# A nanobody against a Streptomyces response regulator

The target is a response regulator transcription factor from Streptomyces, possibly just one domain of it.

Target sequence: MTPGDPAGIENLTRREREVLLLIETGATNRLISQTLGISERTVKAHFASIMKKTGVTSRSQAAVFACELPPDTTKGDLTRPSVRS

Starting nanobody: QVQLQESGGGLVQAGGSLRLSCAASGSSLDNYLVGWYRQAPGKQRELVAVILGTLSASADSVKGRFTISRDNAKNTVYLQMDSLRPEDTAVYYCNARLDDYPGINYWGQGTQVTVSS

Here is the predicted structure of the unmutated complex.
């Protein structure tokens, strides 16, 4: 499976976009649940829907798809922004 | 384009308090998810708190002791750190993520917090 399809992001609901954004931060399901005021089960349901709509197949893939904090990119250079584009 | 600058770090005794500031320039933080992270020597960077609009939470490791808040008039996000412990010693970074495009985010340069016993 290739990394997620950017066009699929247009099909996300507002809440799904918020969940995806929080996944990018490295937040756990518990922190996402606490931040948004929803159950962890609901967080998992939103993530499943995100996976269907964007084609990502794992939490790690979703984080890479939308987040630019790969392991080890910050070898002593903390001033560089993380970007995907 | 957003530039972030952290401040407020320093040396503090265990049980003490500090307030970190993340001041933004170049654009308003109103529509950004802002997170505070910390990284201790030899450890992976960890998320300690997030704020998205009026919604916020702190990670379990610091829950009840750290509170994130925002002052839109000053375009600044704060991390209030109370009941500090030596294990809170780390460089603290703020990060801002924009919802409009995946992968767009900005980091500050960090502020050192050192908690002595």
């Amino acid at each position: 499976m290739t990394p997620g399809d950017p066009a699929g992001i247009e099909n996300l609901t507002r809440r799904e976009r918020e969940v995806l954004l929080l996944i990018e931060t490295g937040a756990t399901n518990r922190l996402i649940s606490q931040t948004l005021g929803i159950s962890e089960r609901t967080v998992k349901a939103h993530f499943a829907s995100i996976m269907k709509k964007t084609g990502v197949t794992s939490r790690s893939q979703a984080a890479v798809f939308a987040c630019e904090l790969p392991p080890d990119t910050t070898k002593g250079d903390l001033t560089r922004p993380s970007v995907r584009s | 384009q957003v530039q972030l600058q952290e401040s407020g770090g320093g040396l503090v005794q265990a049980g003490g308090s500090l307030r970190l500031s993340c001041a933004a320039s170049g654009s308003s933080l109103d529509n950004y998810l802002v997170g505070w992270y910390r990284q201790a020597p030899g450890k992976q960077r960890e998320l300690v708190a997030v704020i998205l609009g009026t919604l916020s939470a702190s990670a379990d490791s610091v829950k009840g002791r750290f509170t994130i808040s925002r002052d839109n008039a000053k375009n600044t996000v704060y991390l209030q750190m109370d009941s500090l412990r030596p294990e809170d010693t780390a460089v603290y970074y703020c990060n801002a993520r924009l919802d409009d495009y995946p992968g767009i985010n900005y980091w500050g340069q960090g502020t050192q917090v050192t908690v002595s016993s």

The site is mostly helical. Target L21, L22, T25, L31 and T35 offer a largely nonpolar surface, accompanied by charged R17, E18, E24 and R30. Numbering runs sequentially along each chain, not by an antibody scheme. All structures and binding effects here come from computation, not measurement.

Every swap is in the nanobody. Each variant is compared with the reference, the best design so far, which is initially the starting nanobody.

## 1. Positions 50, 52, 55 and 98

The swaps are V to N at position 50, L to R at 52 and L to F at 55, all in CDR2, plus L to A at 98 in CDR3. V50 packs against target L22 and T35, L52 against target E18, and L55 against target T35 and L36; L98 grazes target L21.

The variant is predicted to weaken binding greatly, and no reliable pose emerges. Putting polar asparagine against a nonpolar surface may be one cost.

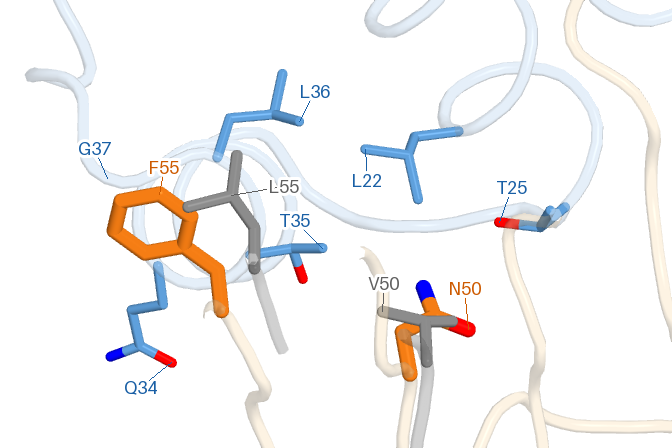
L to F at 55 and V to N at 50 near target L22, T35 and L36, with old side chains gray, new ones orange and target residues blue. Only one of the repeated predictions is pictured each time, with dashes for its possible hydrogen bonds; some don't hold up in repeat predictions, and the text doesn't count them.

## 2. Positions 50 and 97

This variant takes V to Y at position 50 and R to K at 97. V50 rests on target L22 and T35. In CDR3, R97 lies across target L21, E24 and T25, making both a salt bridge and a backbone hydrogen bond to E24.

Binding is predicted to weaken sharply, with no dependable pose. Tyrosine may be too large, and lysine keeps arginine's charge without its flat, hydrogen-bonding guanidinium group.

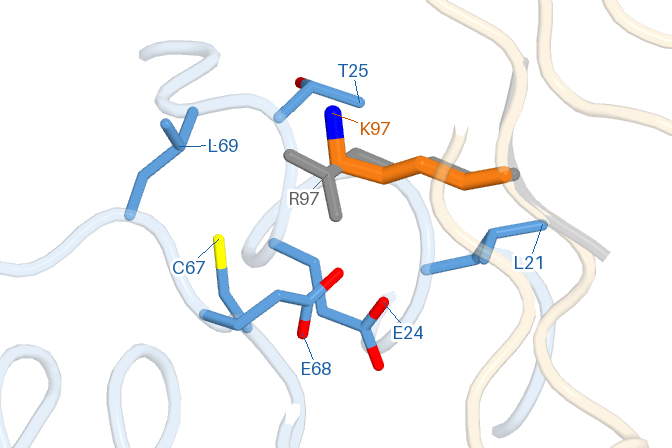
R to K at 97, overlaid on the reference pose near target L21, E24 and T25.

## 3. Positions 52, 58 and 97

Here the swaps are L to I at position 52, S to N at 58 and R to E at 97. L52 meets target E18, S58 brushes target L31 and Q34, and R97 pairs with target E24.

The set is predicted to weaken binding severely, and its placement is uncertain. Repulsion between the new glutamate and target E24 is a plausible cause.

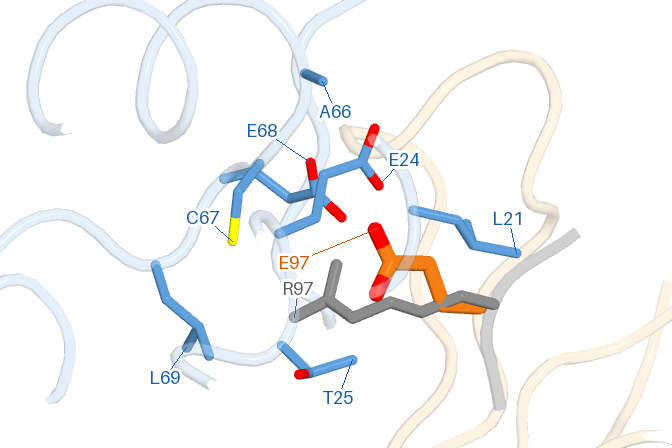
R to E at 97, overlaid on the reference pose beside target E24 and T25.

## 4. Positions 58, 99, 102 and 104

The variant combines S to A at position 58, D to L at 99, P to R at 102 and I to V at 104. S58 skims target L31 and Q34, D99 skims target R17 and L21, and P102 sits against target I9. I104 has no steady partner.

Predicted binding is essentially unchanged. In a shifted pose, L99 packs against target L21 while R102 loses hold of the target, so gain and loss may cancel. The reference stays.

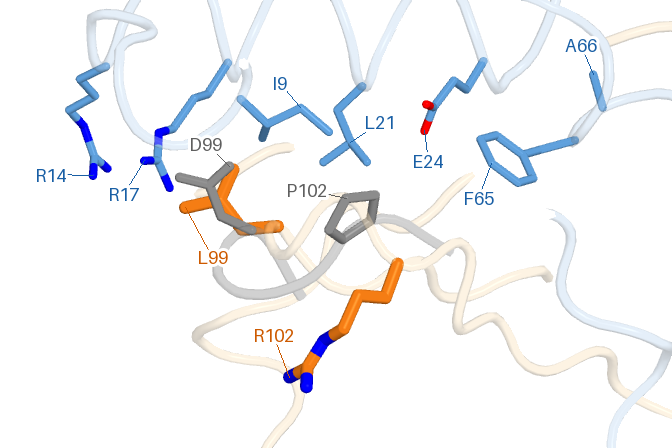
P to R at 102 and D to L at 99, with target I9, R17 and L21.

## 5. Positions 33, 56, 97 and 104

The swaps are L to Y at position 33, S to D at 56, R to G at 97 and I to V at 104. In CDR1, L33 nestles against target L21, L22 and T25, a surface partly shared with R97. S56 grazes target Q34 and T35, and I104 makes no lasting contact.

Together they are predicted to weaken binding greatly, leaving no trustworthy pose. Glycine removes the arginine side chain entirely, while tyrosine may crowd the leucines.

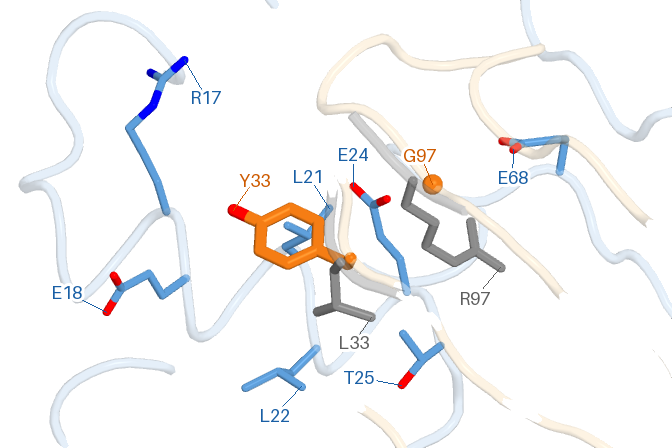
L to Y at 33 and R to G at 97, overlaid on the reference pose near target L21, L22, E24 and T25.

## 6. Positions 56 and 58

Two CDR2 serines change: S to N at position 56 and S to I at 58. Both lightly touch target Q34, with S56 also near target T35 and S58 near target L31.

The pair is predicted to weaken binding drastically, and the model finds no convincing pose. Such light contacts do not explain the loss, though larger side chains might disturb CDR2.

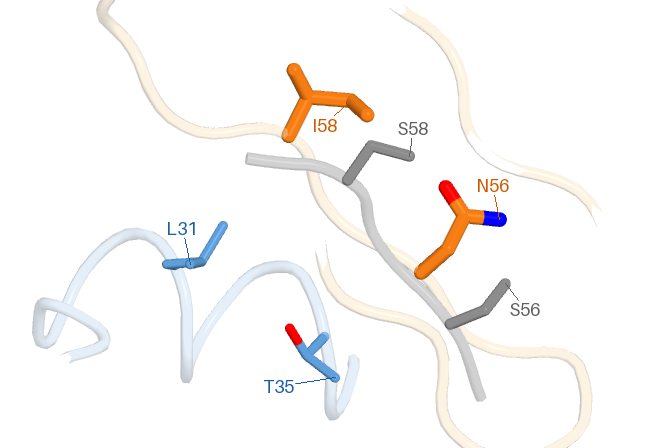
S to I at 58 and S to N at 56, with target L31 and T35.

## 7. Positions 55, 98 and 100

The swaps are L to G at position 55, L to D at 98 and D to Y at 100. L55 leans on target T35 and L36, whereas L98 and D100 only brush target L21 and R17, respectively.

This combination is predicted to strengthen binding and becomes the reference. D98 and D99 form salt bridges with target R80, which N31 also touches. Y100 packs against target P81 and makes a backbone hydrogen bond to target R17. G55 gives up packing, but the pose shifts and A57 reaches target L31. Either the new contacts or the reseating could account for the gain.

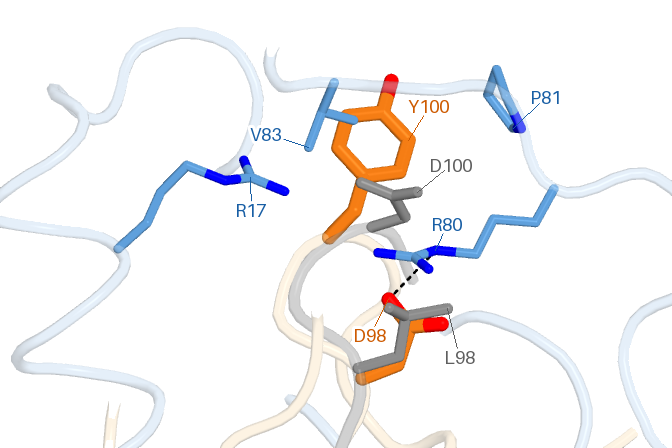
D to Y at 100 and L to D at 98 near target R17, R80 and P81, with the old binder overlaid on the new pose.

## 8. Positions 98 and 106

This variant makes D to S at position 98 and Y to F at 106. D98 pairs with target R80, and Y106 grazes target T73.

No appreciable change in binding is predicted, so the reference stands. Both salt bridges to target R80 vanish, while F106 packs against target L78. The bridges may be worth little, or the new packing may compensate.

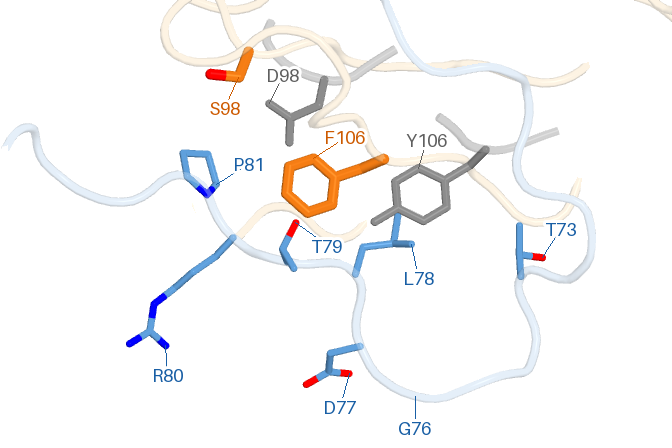
D to S at 98 and Y to F at 106, with target T73, L78 and R80.

## 9. Positions 30 and 105

The swaps are D to S at position 30 in CDR1 and N to Q at 105 in CDR3. Neither old residue steadily touches the target.

They are predicted to strengthen binding, and both carry forward. Q105 just reaches target C67, S30 remains free, and the shifted pose drops packing against target R80 and P81. The contacts do not explain the improvement.

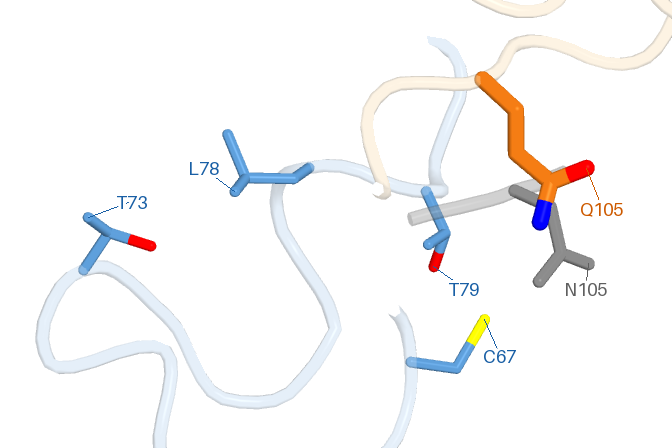
N to Q at 105, with target C67, T73 and L78.

## 10. Positions 56, 97 and 98

Next come S to V at position 56, R to W at 97 and D to V at 98. R97 covers target L21, E24 and T25 and hydrogen-bonds to the E24 backbone. S56 skims target Q34 and T35, and D98 now only grazes target L21.

The variant is predicted to weaken binding substantially. W97 covers the same residues but loses the hydrogen bond, and both valines stay marginal. Packing alone seems an inadequate substitute for arginine.

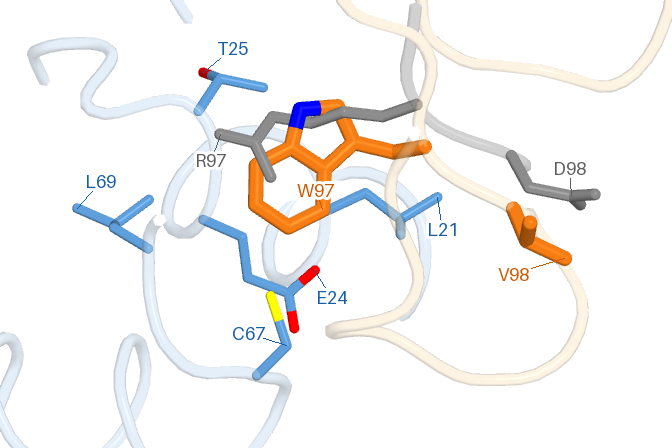
R to W at 97 and D to V at 98, with target L21, E24 and T25.

## 11. Positions 50, 101 and 102

The swaps are V to A at position 50, Y to K at 101 and P to L at 102. V50 contacts target L22, L31 and T35, Y101 contacts target L78, and P102 contacts target I9 and A66.

Binding is predicted to weaken. L102 keeps proline's partners and K101 reaches target K75 and the D72 backbone, but A50 hardly meets the target and A57 loses target T35. Alanine probably leaves this patch underfilled.

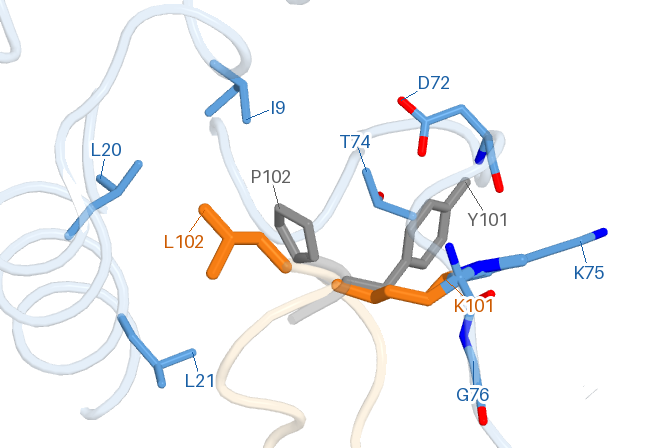
Y to K at 101 and P to L at 102 near target I9, D72 and K75, with the old binder overlaid on the new pose.

## 12. Positions 33, 100, 102 and 103

This variant joins L to M at position 33, Y to R at 100, P to F at 102 and G to A at 103. L33 sits on target L21, L22 and T25, and Y100 has a backbone hydrogen bond to target R17. P102 meets target I9 and A66, and G103 brushes the latter.

The swaps are predicted to weaken binding. M33 and R100 preserve the old contacts, F102 spreads onto target R17, L20, L21 and L69, and R97 regains its salt bridge. However, framework Y37 and R97 lose hydrogen bonds to the backbones of target T25 and E24. The added bulk may push them out of register.

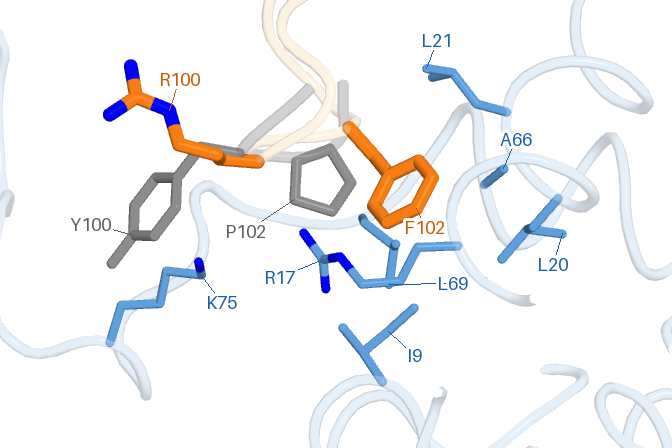
P to F at 102 and Y to R at 100 near target I9, R17, L20 and L69, with the old binder overlaid on the new pose.

## 13. Positions 57, 100, 103 and 104

The swaps are A to P at position 57, Y to E at 100, G to S at 103 and I to V at 104. A57 packs against target L31, Q34 and T35, and I104 against target L78. Y100 has its backbone bond to target R17, and G103 skims target A66.

The set is predicted to weaken binding greatly. P57 keeps alanine's partners, but V50 loses target L22 and T35, and R97 trades its backbone hydrogen bond for a salt bridge. E100 also loses the bond to target R17. Proline may distort CDR2, though its effect is not isolated.

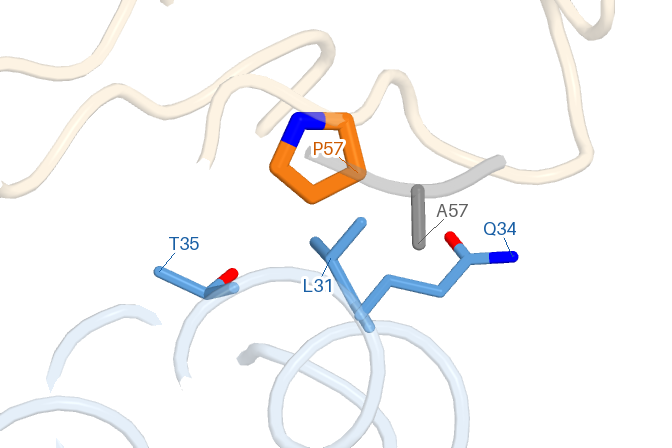
A to P at 57, with target L31, Q34 and T35.

## 14. Positions 55 and 101

Here G to L at position 55 accompanies Y to E at 101. G55 lightly touches target T35, and Y101 rests on target L78.

Binding is predicted to weaken steeply. L55 recovers target T35 and L36, but E101 has no steady partner, V50 and A57 lose target L31, and R97 loses target L21. Leucine may tilt the binder, or the missing aromatic ring may matter.

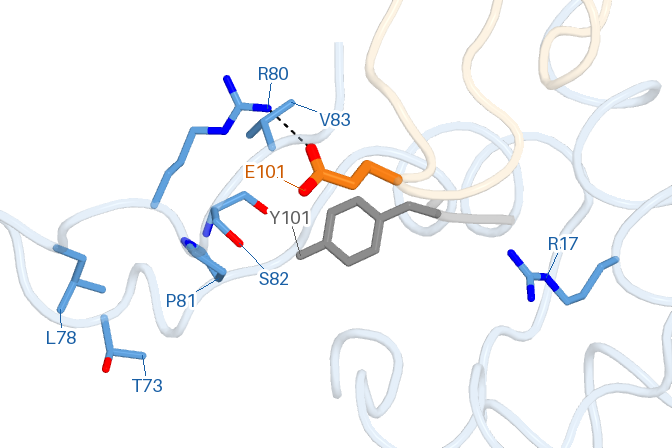
Y to E at 101, with target L78, R80 and P81.

## 15. Positions 29, 52, 99 and 104

The swaps are L to I at position 29, L to I at 52, D to R at 99 and I to V at 104. L29 has no steady target contact, L52 meets target E18, D99 grazes target R17 and L21, and I104 meets target L78.

The variant is predicted to strengthen binding and takes over as the reference. R99 forms a salt bridge with target E18, against which I52 still packs; I29 and V104 lack steady partners. Reversing the charge near that glutamate is the likeliest benefit, although all four swaps arrive together.

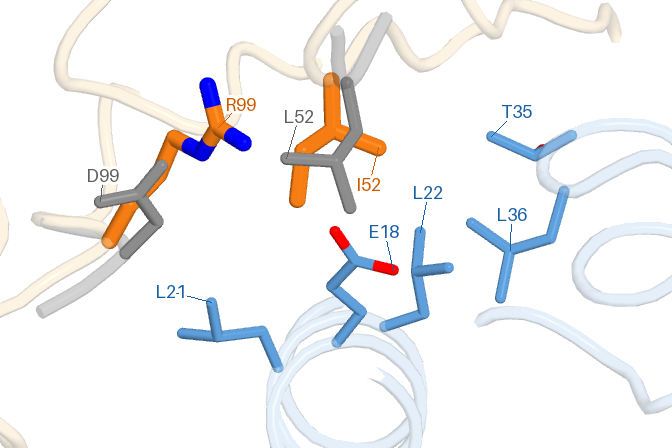
L to I at 52 and D to R at 99, with target E18, L21 and L22.

## 16. Positions 28, 54, 98 and 100

This set comprises S to I at position 28, T to G at 54, D to S at 98 and Y to R at 100. S28 and T54 have no lasting target contacts, while D98 and Y100 brush target L21 and R17, respectively.

Predicted binding holds level, and the reference is kept. Only S98 still grazes the target, suggesting that these positions are peripheral in this pose.

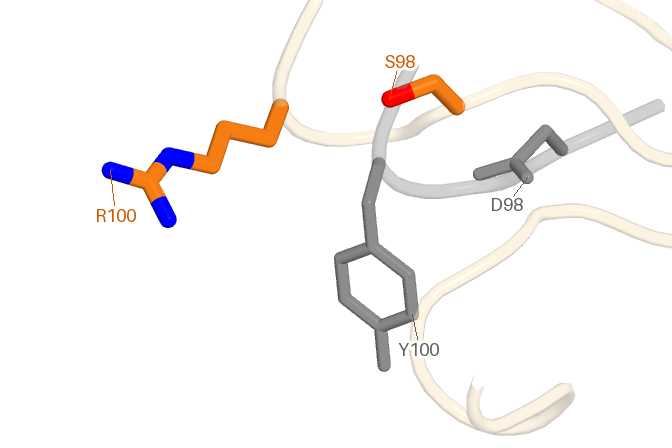
Y to R at 100 and D to S at 98, with no target residue close enough to draw.

## 17. Positions 52, 55 and 99

The swaps are I to V at position 52, G to F at 55 and R to Y at 99. I52 and R99 both engage target E18, and G55 skims target T35.

They are predicted to weaken binding greatly. Y99 packs against target R14, E18 and L21 and hydrogen-bonds to E18, while F55 covers target T35 and L36. Yet the salt bridge to target E18 is gone and V52 leaves that residue. Extra aromatic contact apparently cannot offset the lost charge pair or the shifted pose.

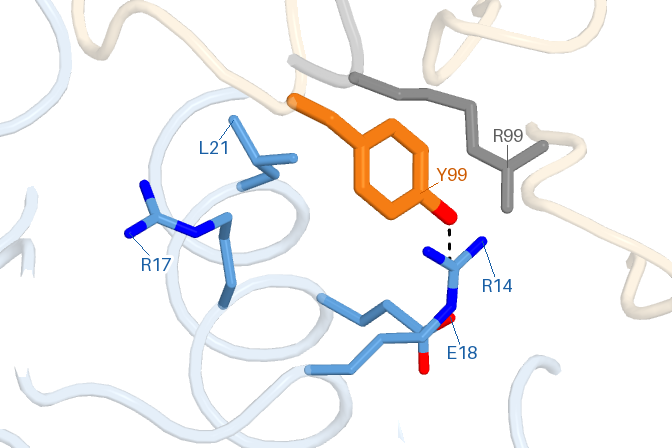
R to Y at 99, with target R14, R17, E18 and L21.

## 18. Positions 56, 58, 97 and 98

The variant makes S to A at position 56, S to N at 58, R to L at 97 and D to E at 98. The serines lie lightly beside target Q34, and D98 beside target L21. R97 packs against target E24 and T25 and bonds to the E24 backbone.

Binding is predicted to weaken a great deal. L97 touches target L21 and E24 but cannot make the hydrogen bond, and framework Y37 and L47 lose their packing on target T25. G103 gains backbone bonds to target E24 and A66, seemingly too little to replace arginine.

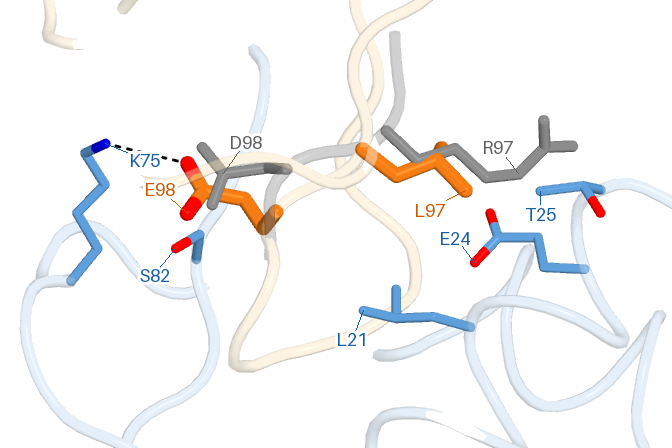
R to L at 97 and D to E at 98, with target L21, E24 and T25.

## 19. Positions 55 and 56

The swaps are G to T at position 55 and S to G at 56. Both old residues graze target T35, and S56 also brushes target Q34.

The pair is predicted to weaken binding, even though T55 gains a hydrogen bond to the backbone of target T35. The contacts do not explain this; moving the glycine may alter the loop's preferred shape.

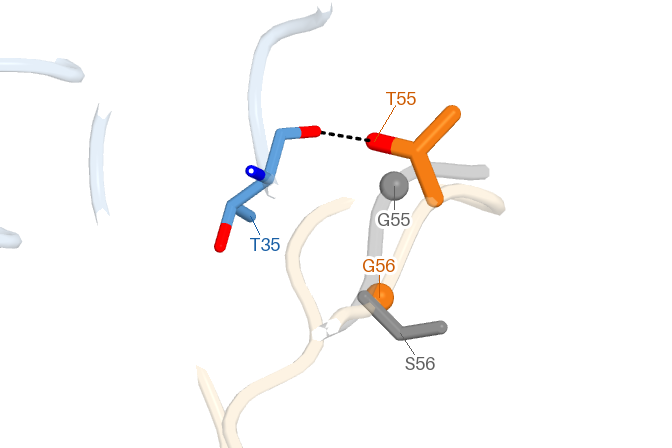
G to T at 55 and S to G at 56, with target T35.

## What this target wants from a binder

The best design is variant 15, which also carries the swaps of variants 7 and 9. It is predicted to bind far more strongly than the starting nanobody, with a confidently modelled interface.

Final nanobody: QVQLQESGGGLVQAGGSLRLSCAASGSSISNYLVGWYRQAPGKQRELVAVIIGTGSASADSVKGRFTISRDNAKNTVYLQMDSLRPEDTAVYYCNARDRYYPGVQYWGQGTQVTVSS

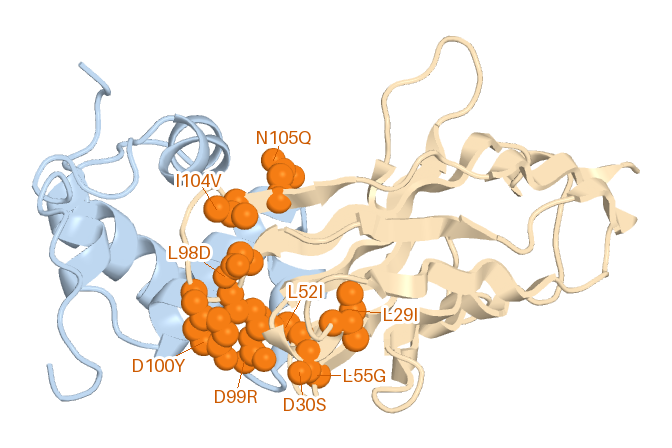
The final complex, with the target pale blue, the binder pale orange and side chains that differ from the start as orange spheres.

Because swaps come in groups, these lessons are inferences. The predictions favor medium-sized aliphatic side chains, binder L33, L47 and V50, over target L21, L22, T25, L31 and T35. Binder Y37 hydrogen-bonds to the target T25 backbone, small A57 fits against target Q34 and T35, and P102 meets target I9.

Around that center, they favor complementary charges: binder R99, supported by I52, at target E18, and binder D60 at target R30. Binder R97 belongs beside target E24, where its backbone hydrogen bond seems more important than its intermittent salt bridge. Every variant that replaces it is predicted to weaken binding greatly.

In CDR2, the predictions favor glycine at binder position 55 and small residues from 56 to 58. They discourage resizing V50, placing proline at 57, adding charge at 101, or adding bulk at 55 or around 102 just to gain contacts. Extra contact seems to help little when the central packing and backbone hydrogen bonds slip.